Nanobody variants against a YqcC-like protein

The target was a YqcC-like domain-containing protein from Vibrionales: MTAATLFVLLQQLEDELRQSGVWQTAAPAEHALQSTQPFALDTLEPHEWLQWIFLPRMQQMIEQQMTLPSGFLLSPYFEEVWKEREEFAAVMLVLNRIDKVCQ

The starting nanobody, numbered sequentially along its chain, was: EVQLLESGGGEVQPGGSLRLSCAASGFTFGYYDMSWYRQAPGKQREWVSHIDIVGFPKYAESVKGRFTISRDNAKNTLYLQMSSLRAEDTAVYYCARSSKGSRKRSLVWGQGTLVTVKP

Co-folded model of the target and the binder:
Amino acid sequence: MTAATLFVLLQQLEDELRQSGVWQTAAPAEHALQSTQPFALDTLEPHEWLQWIFLPRMQQMIEQQMTLPSGFLLSPYFEEVWKEREEFAAVMLVLNRIDKVCQ
Amino acid sequence: EVQLLESGGGEVQPGGSLRLSCAASGFTFGYYDMSWYRQAPGKQREWVSHIDIVGFPKYAESVKGRFTISRDNAKNTLYLQMSSLRAEDTAVYYCARSSKGSRKRSLVWGQGTLVTVKP
Repeated sequence: MTAATLFVLLQQLEDELRQSGVWQTAAPAEHALQSTQPFALDTLEPHEWLQWIFLPRMQQMIEQQMTLPSGFLLSPYFEEVWKEREEFAAVMLVLNRIDKVCQ
Repeated sequence: EVQLLESGGGEVQPGGSLRLSCAASGFTFGYYDMSWYRQAPGKQREWVSHIDIVGFPKYAESVKGRFTISRDNAKNTLYLQMSSLRAEDTAVYYCARSSKGSRKRSLVWGQGTLVTVKP
């Protein structure tokens, strides 16, 4: 896996979140970002976790040339919470690609 | 069946270090956030640390700067590196698997490993 490949996929994820109409301009409350629940499911919607937690953390790791995480899977959670939400189909494709690249 | 097996506990002097391990089996490790909890004699079990699926850690205030949580998804193993240990860190330490991103938030627990910090 290369940082350049992941960088492109993260930009595609942002683009697809914007095209799905869920991209926010105001951040959630700080306590919501400090959740210790998986995907912050107690305080954040699924798309909010992607926009405000996942994307910034991954982008920071790339910018700082940190060791990128591997062996994680995003798709099982998002497939479940969005299983009847066709408006997120394009986002799901990008998430599947991220899972594959980060194997 | 889901199993979490902690190891690495023992006796240590104040200021010493220990590394705890938690071997996981029976589930896809990379799908789940993982946590450490501890329970001192006569006390309630308390949260110590959490690590999400991409490796981002969080810590209880009482252990920040002294403990480091990590995971190795290829080995299905969770770790807790403890340093600068104090008497109040004496407890049974438990590995815990978080629920799989559902509204049902029950934890799956290991059996624990005892850490004793001798005065």

Every structure and binding effect described here was predicted by computer, and none was measured.

The first variant carried I53L, in the nanobody's CDR2, and computed binding went up. Isoleucine had rested against the target's F39 and F72. Leucine kept both partners and also reached the target's W49, while over in CDR3, R103 gained a contact with the target's L41. Leucine is the same size as isoleucine but branches farther from the backbone, a shape that probably suited this aromatic cluster better. This variant became the reference, the best design so far and the one on which the next mutation was made.

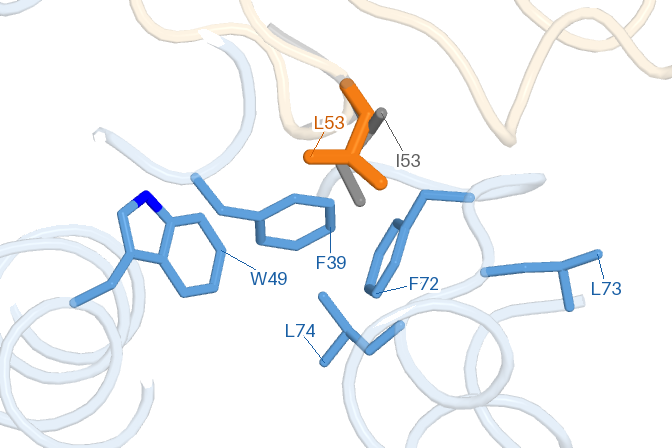
I53L, with the old side chain in gray, the new one in orange, and target residues including F39, W49 and F72 in blue. The close-ups each come from a single predicted structure, whose polar contacts are dashed; a bond that most other predictions lack is treated as absent in the text.

With Y31F, in CDR1, predicted affinity fell sharply. Tyrosine had lain against the target's L73 and P76, but the phenylalanine variant could not be placed reliably on the target. The two side chains differ only by a hydroxyl group, so the position may favor a polar tip over a bare aromatic ring. The reference kept its tyrosine.

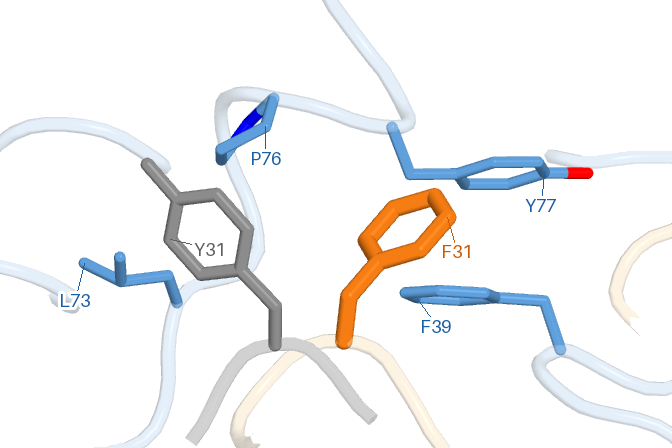
Y31F beside the target's F39, L73, P76 and Y77.

The next variant combined Y31V in CDR1 with H50W in CDR2, and it was a better predicted binder. The small valine still touched the target's L73 but no longer reached P76. Tryptophan did what histidine had done, leaning on the target's T36 and hydrogen bonding to its backbone, though with a broader ring. The nanobody's K58 also gained a hydrogen bond to the target's Q34. Because the mutations arrived together, neither can be credited alone. Both went into the new reference.

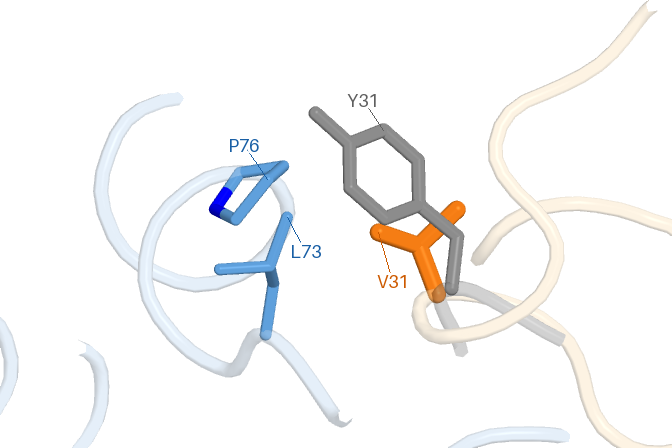
Y31V, shown with L73 and P76 of the target.

Lengthening that CDR1 side chain with V31L sent computed binding far down. Valine had sat against the target's L73, whereas leucine left no dependable model of the complex. Taken with the phenylalanine result, this suggested that a large, entirely nonpolar side chain was a poor match for position 31, even with nonpolar target residues next to it. Valine stayed.

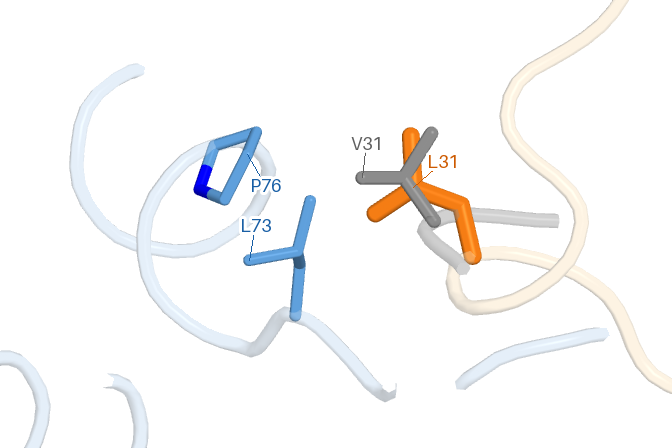
V31L near the target's L73 and P76.

In CDR3, S99T made a much poorer predicted binder and was dropped. Serine had only grazed the target's P38, and with threonine the binding arrangement became uncertain. So faint a contact does not explain the loss. One possibility is that threonine's extra methyl group, which creates a branch right beside the backbone, disturbed the shape of the loop.

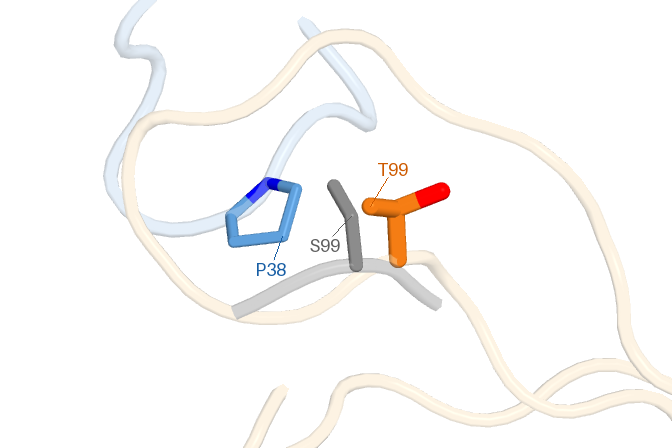
S99T and the target's P38.

Predicted affinity also fell steeply with S99R at the same site. Serine's light touch on the target's P38 gave way to a complex too uncertain to interpret. Arginine is long and positively charged, and it may have been unwelcome in a loop already rich in lysine and arginine. The reference was unchanged.

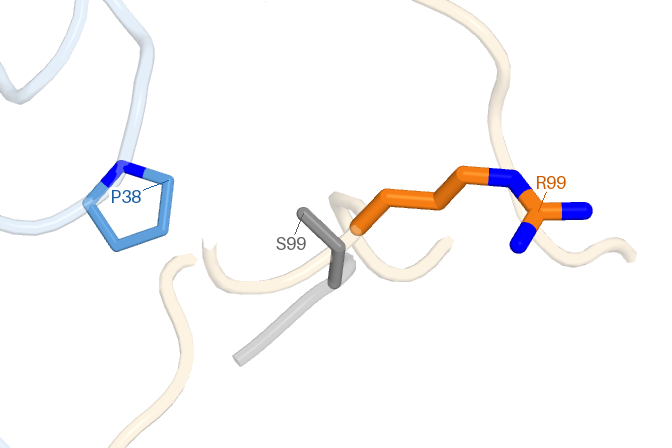
S99R next to P38 of the target.

G30P, in CDR1, lowered computed binding by a wide margin. The glycine backbone had formed a hydrogen bond with the backbone of the target's L73, and the proline variant found no convincing position on the target. Proline has no amide hydrogen to donate and tightly restricts the backbone, so either property could have spoiled that pairing. Glycine was retained.

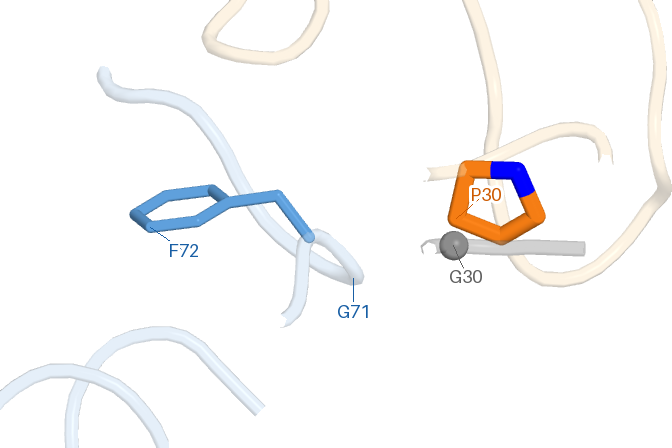
G30P alongside the target's G71 and F72.

Back in CDR3, the S99V variant was a far poorer predicted binder and was set aside. Where serine had brushed the target's P38, valine gave no trustworthy structure to inspect. Valine has nearly the shape of threonine without the hydroxyl, so their shared result pointed toward branching near the backbone as a liability, whether the side chain was polar or not.

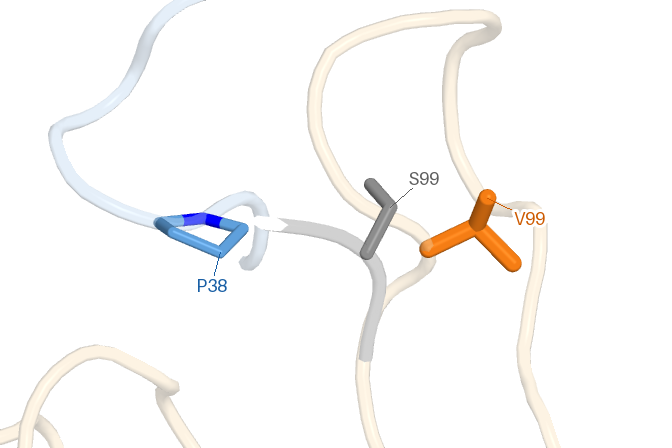
S99V with the target's P38.

V31E put a glutamate into CDR1, and predicted affinity rose. Valine had contacted only the target's L73, while glutamate lay against both L73 and P76, as the original tyrosine had. Elsewhere, the nanobody's F56 lost a contact with the target's M61. No salt bridge appeared for the glutamate. More likely, its carbon stem covered the nonpolar patch while its charged end stayed in water, an option that leucine and phenylalanine lacked. E31 was carried forward.

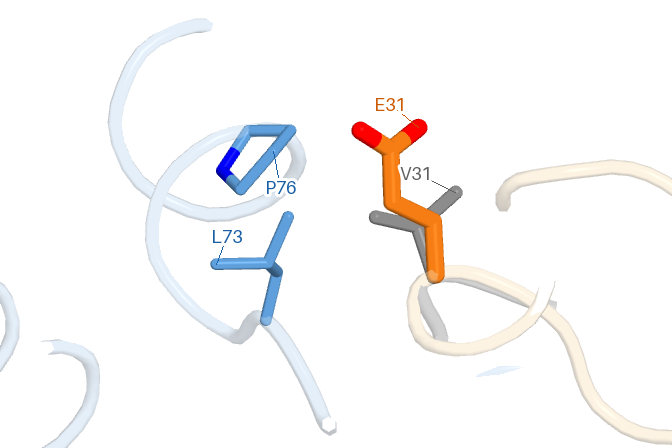
V31E beside L73 and P76 of the target.

Computed binding dropped heavily with F56Y, in CDR2. Phenylalanine had pressed against the target's R57, a common pairing of an aromatic ring with arginine, but the tyrosine variant could not be modelled on the target with any certainty. The added hydroxyl may have lacked room or a hydrogen bonding partner. The same group that had been favored at position 31 was thus costly here, and the reference kept F56.

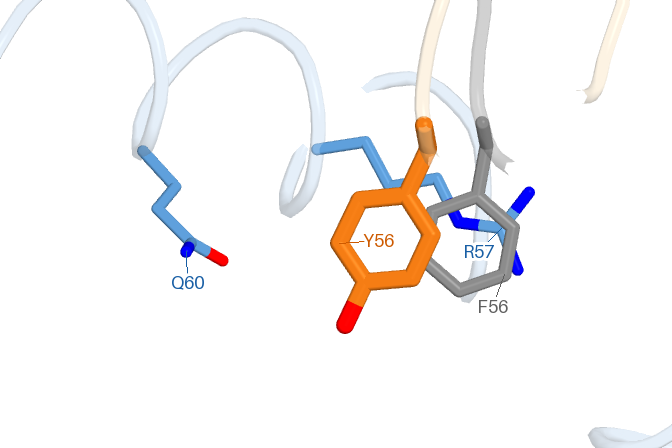
F56Y near the target's R57 and Q60.

A double mutation in CDR3, S99I with K100V, produced a much poorer predicted binder. In the reference, S99 had skimmed the target's P38, and K100 had made only glancing contact with its P76 and Y77. With both replaced, no reliable binding arrangement emerged. Isoleucine branches beside the backbone as threonine and valine do, which fitted the pattern at position 99, but losing the lysine could also have been responsible. Neither mutation was kept.

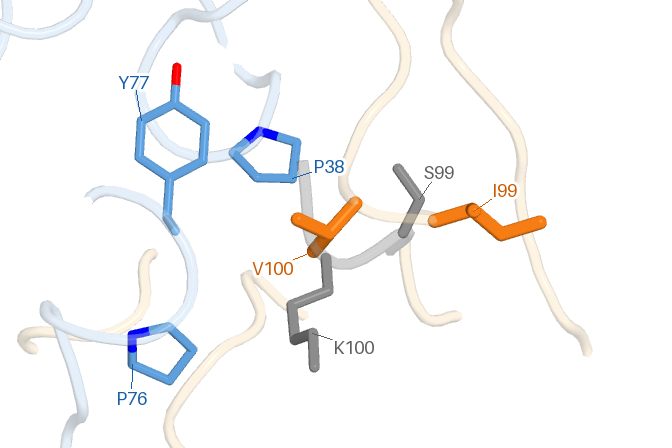
S99I and K100V with the target's P38, P76 and Y77.

With S99E, computed binding went up sharply. Glutamate itself made hardly more contact with the target's P38 than serine had. The difference lay around it, where the nanobody's K100 settled against P38, and D33 and S98 regained the contacts with that proline that they had made in the starting design. The benefit therefore seemed indirect. Glutamate is unbranched near the backbone, and its negative charge may have steadied the positively charged CDR3 in a shape that fitted the target. That reading would also account for the results with arginine and the branched side chains. This variant became the reference.

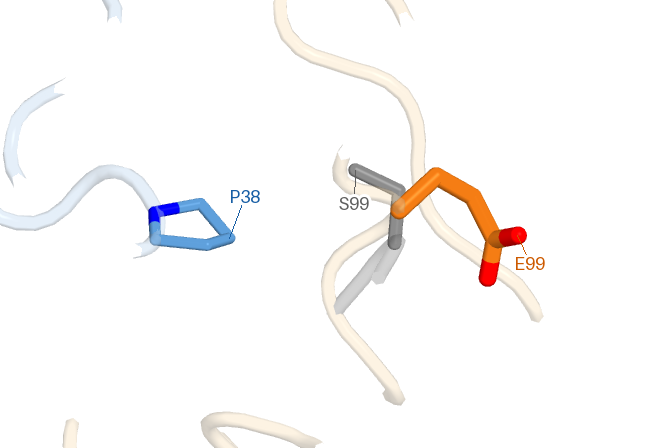
S99E alongside the target's P38.

Predicted affinity fell when R105A shortened a side chain farther along CDR3. Arginine had hydrogen bonded to the target's T36 and lain along Q37, whereas alanine lost the bond and scarcely reached Q37. The backbone of the nanobody's R103 also lost its hydrogen bond to Q37, suggesting that R105 helped hold the neighboring stretch of loop against the target. The arginine stayed.

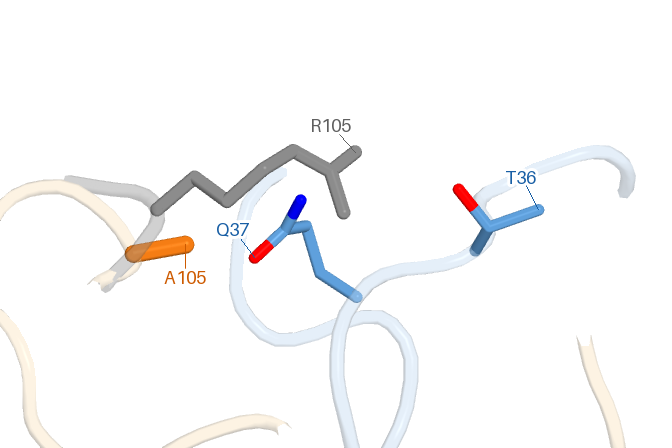
R105A beside the target's T36 and Q37.

The K100P variant, also in CDR3, was a far poorer predicted binder than the reference. Lysine had spanned the target's P38 and Y77. Proline held on to P38 but traded Y77 for F39. The effects spread along the nanobody's loop: R103 lost its backbone hydrogen bond to the target's Q37 and its contact with L41, and R105 lost its hydrogen bond to the target's T36. A short, rigid residue here probably shifted CDR3 as a whole, and the mutation was discarded.

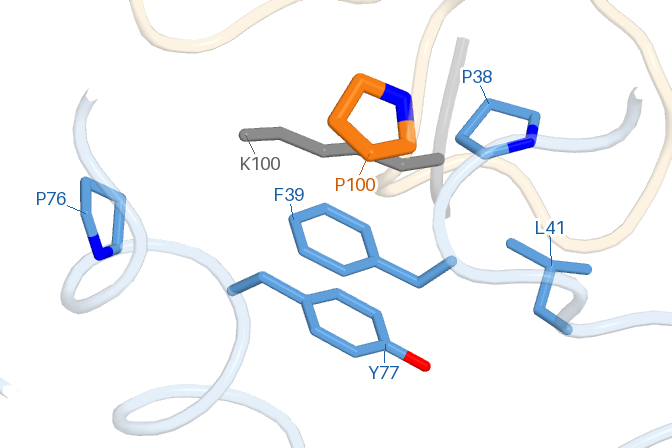
K100P among the target's P38, F39, L41, P76 and Y77.

R105F placed an aromatic ring in CDR3, and computed binding went down. Phenylalanine preserved the contact with the target's Q37 but could not replace arginine's hydrogen bond to T36. The nanobody's R103 again lost its backbone bond to Q37 and its contact with L41 on the target. Bulk alone was apparently not enough at position 105, and the reference stood.

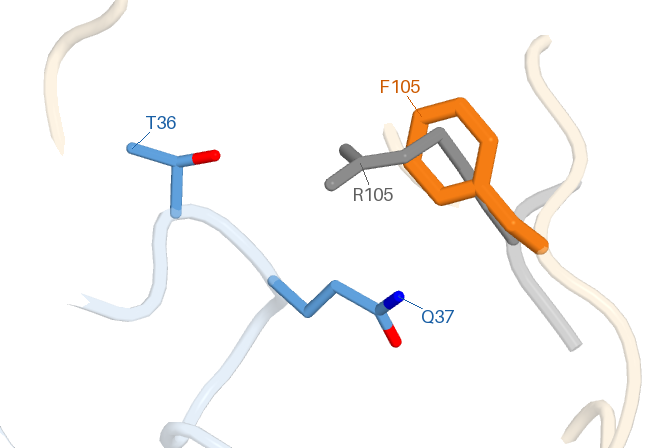
R105F with T36 and Q37 of the target.

Pairing K100A with R105S in CDR3 caused a large fall in predicted affinity. Like proline before it, alanine at position 100 touched the target's P38 and F39 and gave up Y77. Serine at position 105 formed a hydrogen bond to the target's Q37 in place of arginine's bond to T36. Once more, the nanobody's R103 lost its backbone bond to Q37 and its contact with L41. The loss cannot be divided between the mutations, but the new contacts evidently did not make up for those of the longer side chains. Neither was adopted.

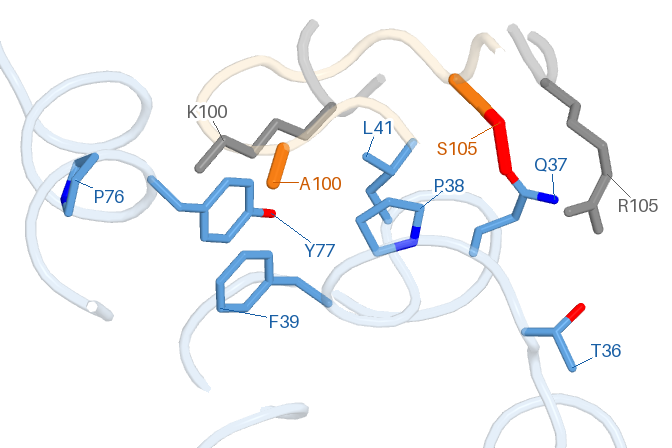
K100A and R105S with target residues including T36, Q37, P38, F39 and Y77.

R103L, in the same loop, gave a poorer predicted binder. Arginine had rested against the target's L41 and D42 and hydrogen bonded to their backbones, while its own backbone bonded to Q37. Leucine made no lasting contact with the target. The nanobody's K100 picked up the target's F39, but R105 lost its hydrogen bond to T36. Arginine's reach and hydrogen bond donors probably anchored this part of CDR3 in a way that leucine could not, and the reference kept R103.

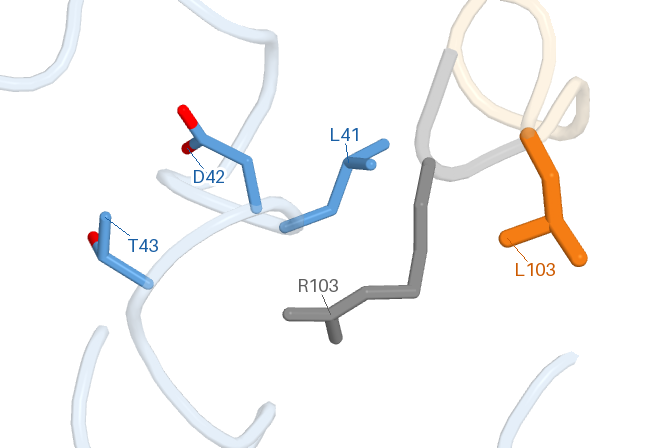
R103L near the target's L41, D42 and T43.

The best design overall was the reference established by S99E. It differed from the start by Y31E, H50W, I53L and S99E, was a far better predicted binder, and had a confidently modelled interface.

Its sequence was: EVQLLESGGGEVQPGGSLRLSCAASGFTFGEYDMSWYRQAPGKQREWVSWIDLVGFPKYAESVKGRFTISRDNAKNTLYLQMSSLRAEDTAVYYCARSEKGSRKRSLVWGQGTLVTVKP

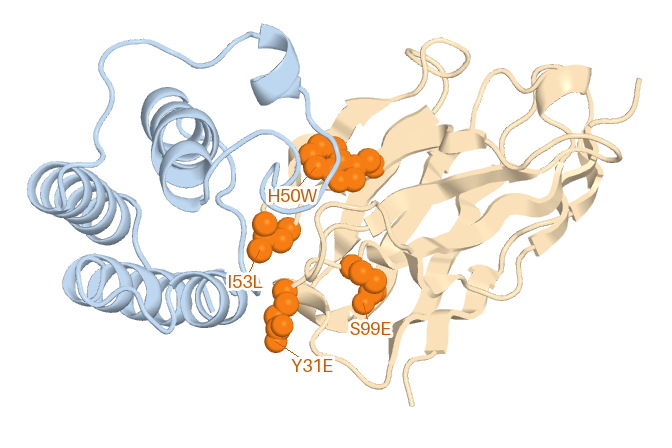
The whole final complex, with the target in pale blue, the nanobody in pale orange, and the side chains that differ from the start as orange spheres.

For a binder to this target, the predictions favored a hydrophobic center in CDR2. L53 met the target's F39, W49 and F72, and V54 met its F54, P69 and F72. Beside them, the target's R57 took a salt bridge from D52 and a contact from F56, where phenylalanine was strongly preferred to tyrosine. The nanobody's W50 and K58 covered the target's T36 and Q34, although the tryptophan was never tested alone.

In CDR1, the predictions favored glycine at position 30 for backbone pairing with the target's L73, with the framework's N73 holding the nearby S70 and G71. Position 31 did best with a side chain long enough to reach the target's L73 and P76 and polar at its tip. In CDR3, they favored glutamate at position 99, probably to support the loop as D33, S98 and K100 gathered around the target's P38. They also favored long, basic side chains at positions 100, 103 and 105, with lysine reaching the target's Y77 and the arginines hydrogen bonding along its loop from T36 to D42.

The changes to avoid, by these predictions, were proline at binder positions 30 or 100, leucine or phenylalanine at 31, tyrosine at 56, arginine or a side chain branched beside the backbone at 99, and short or nonpolar replacements for K100, R103 and R105.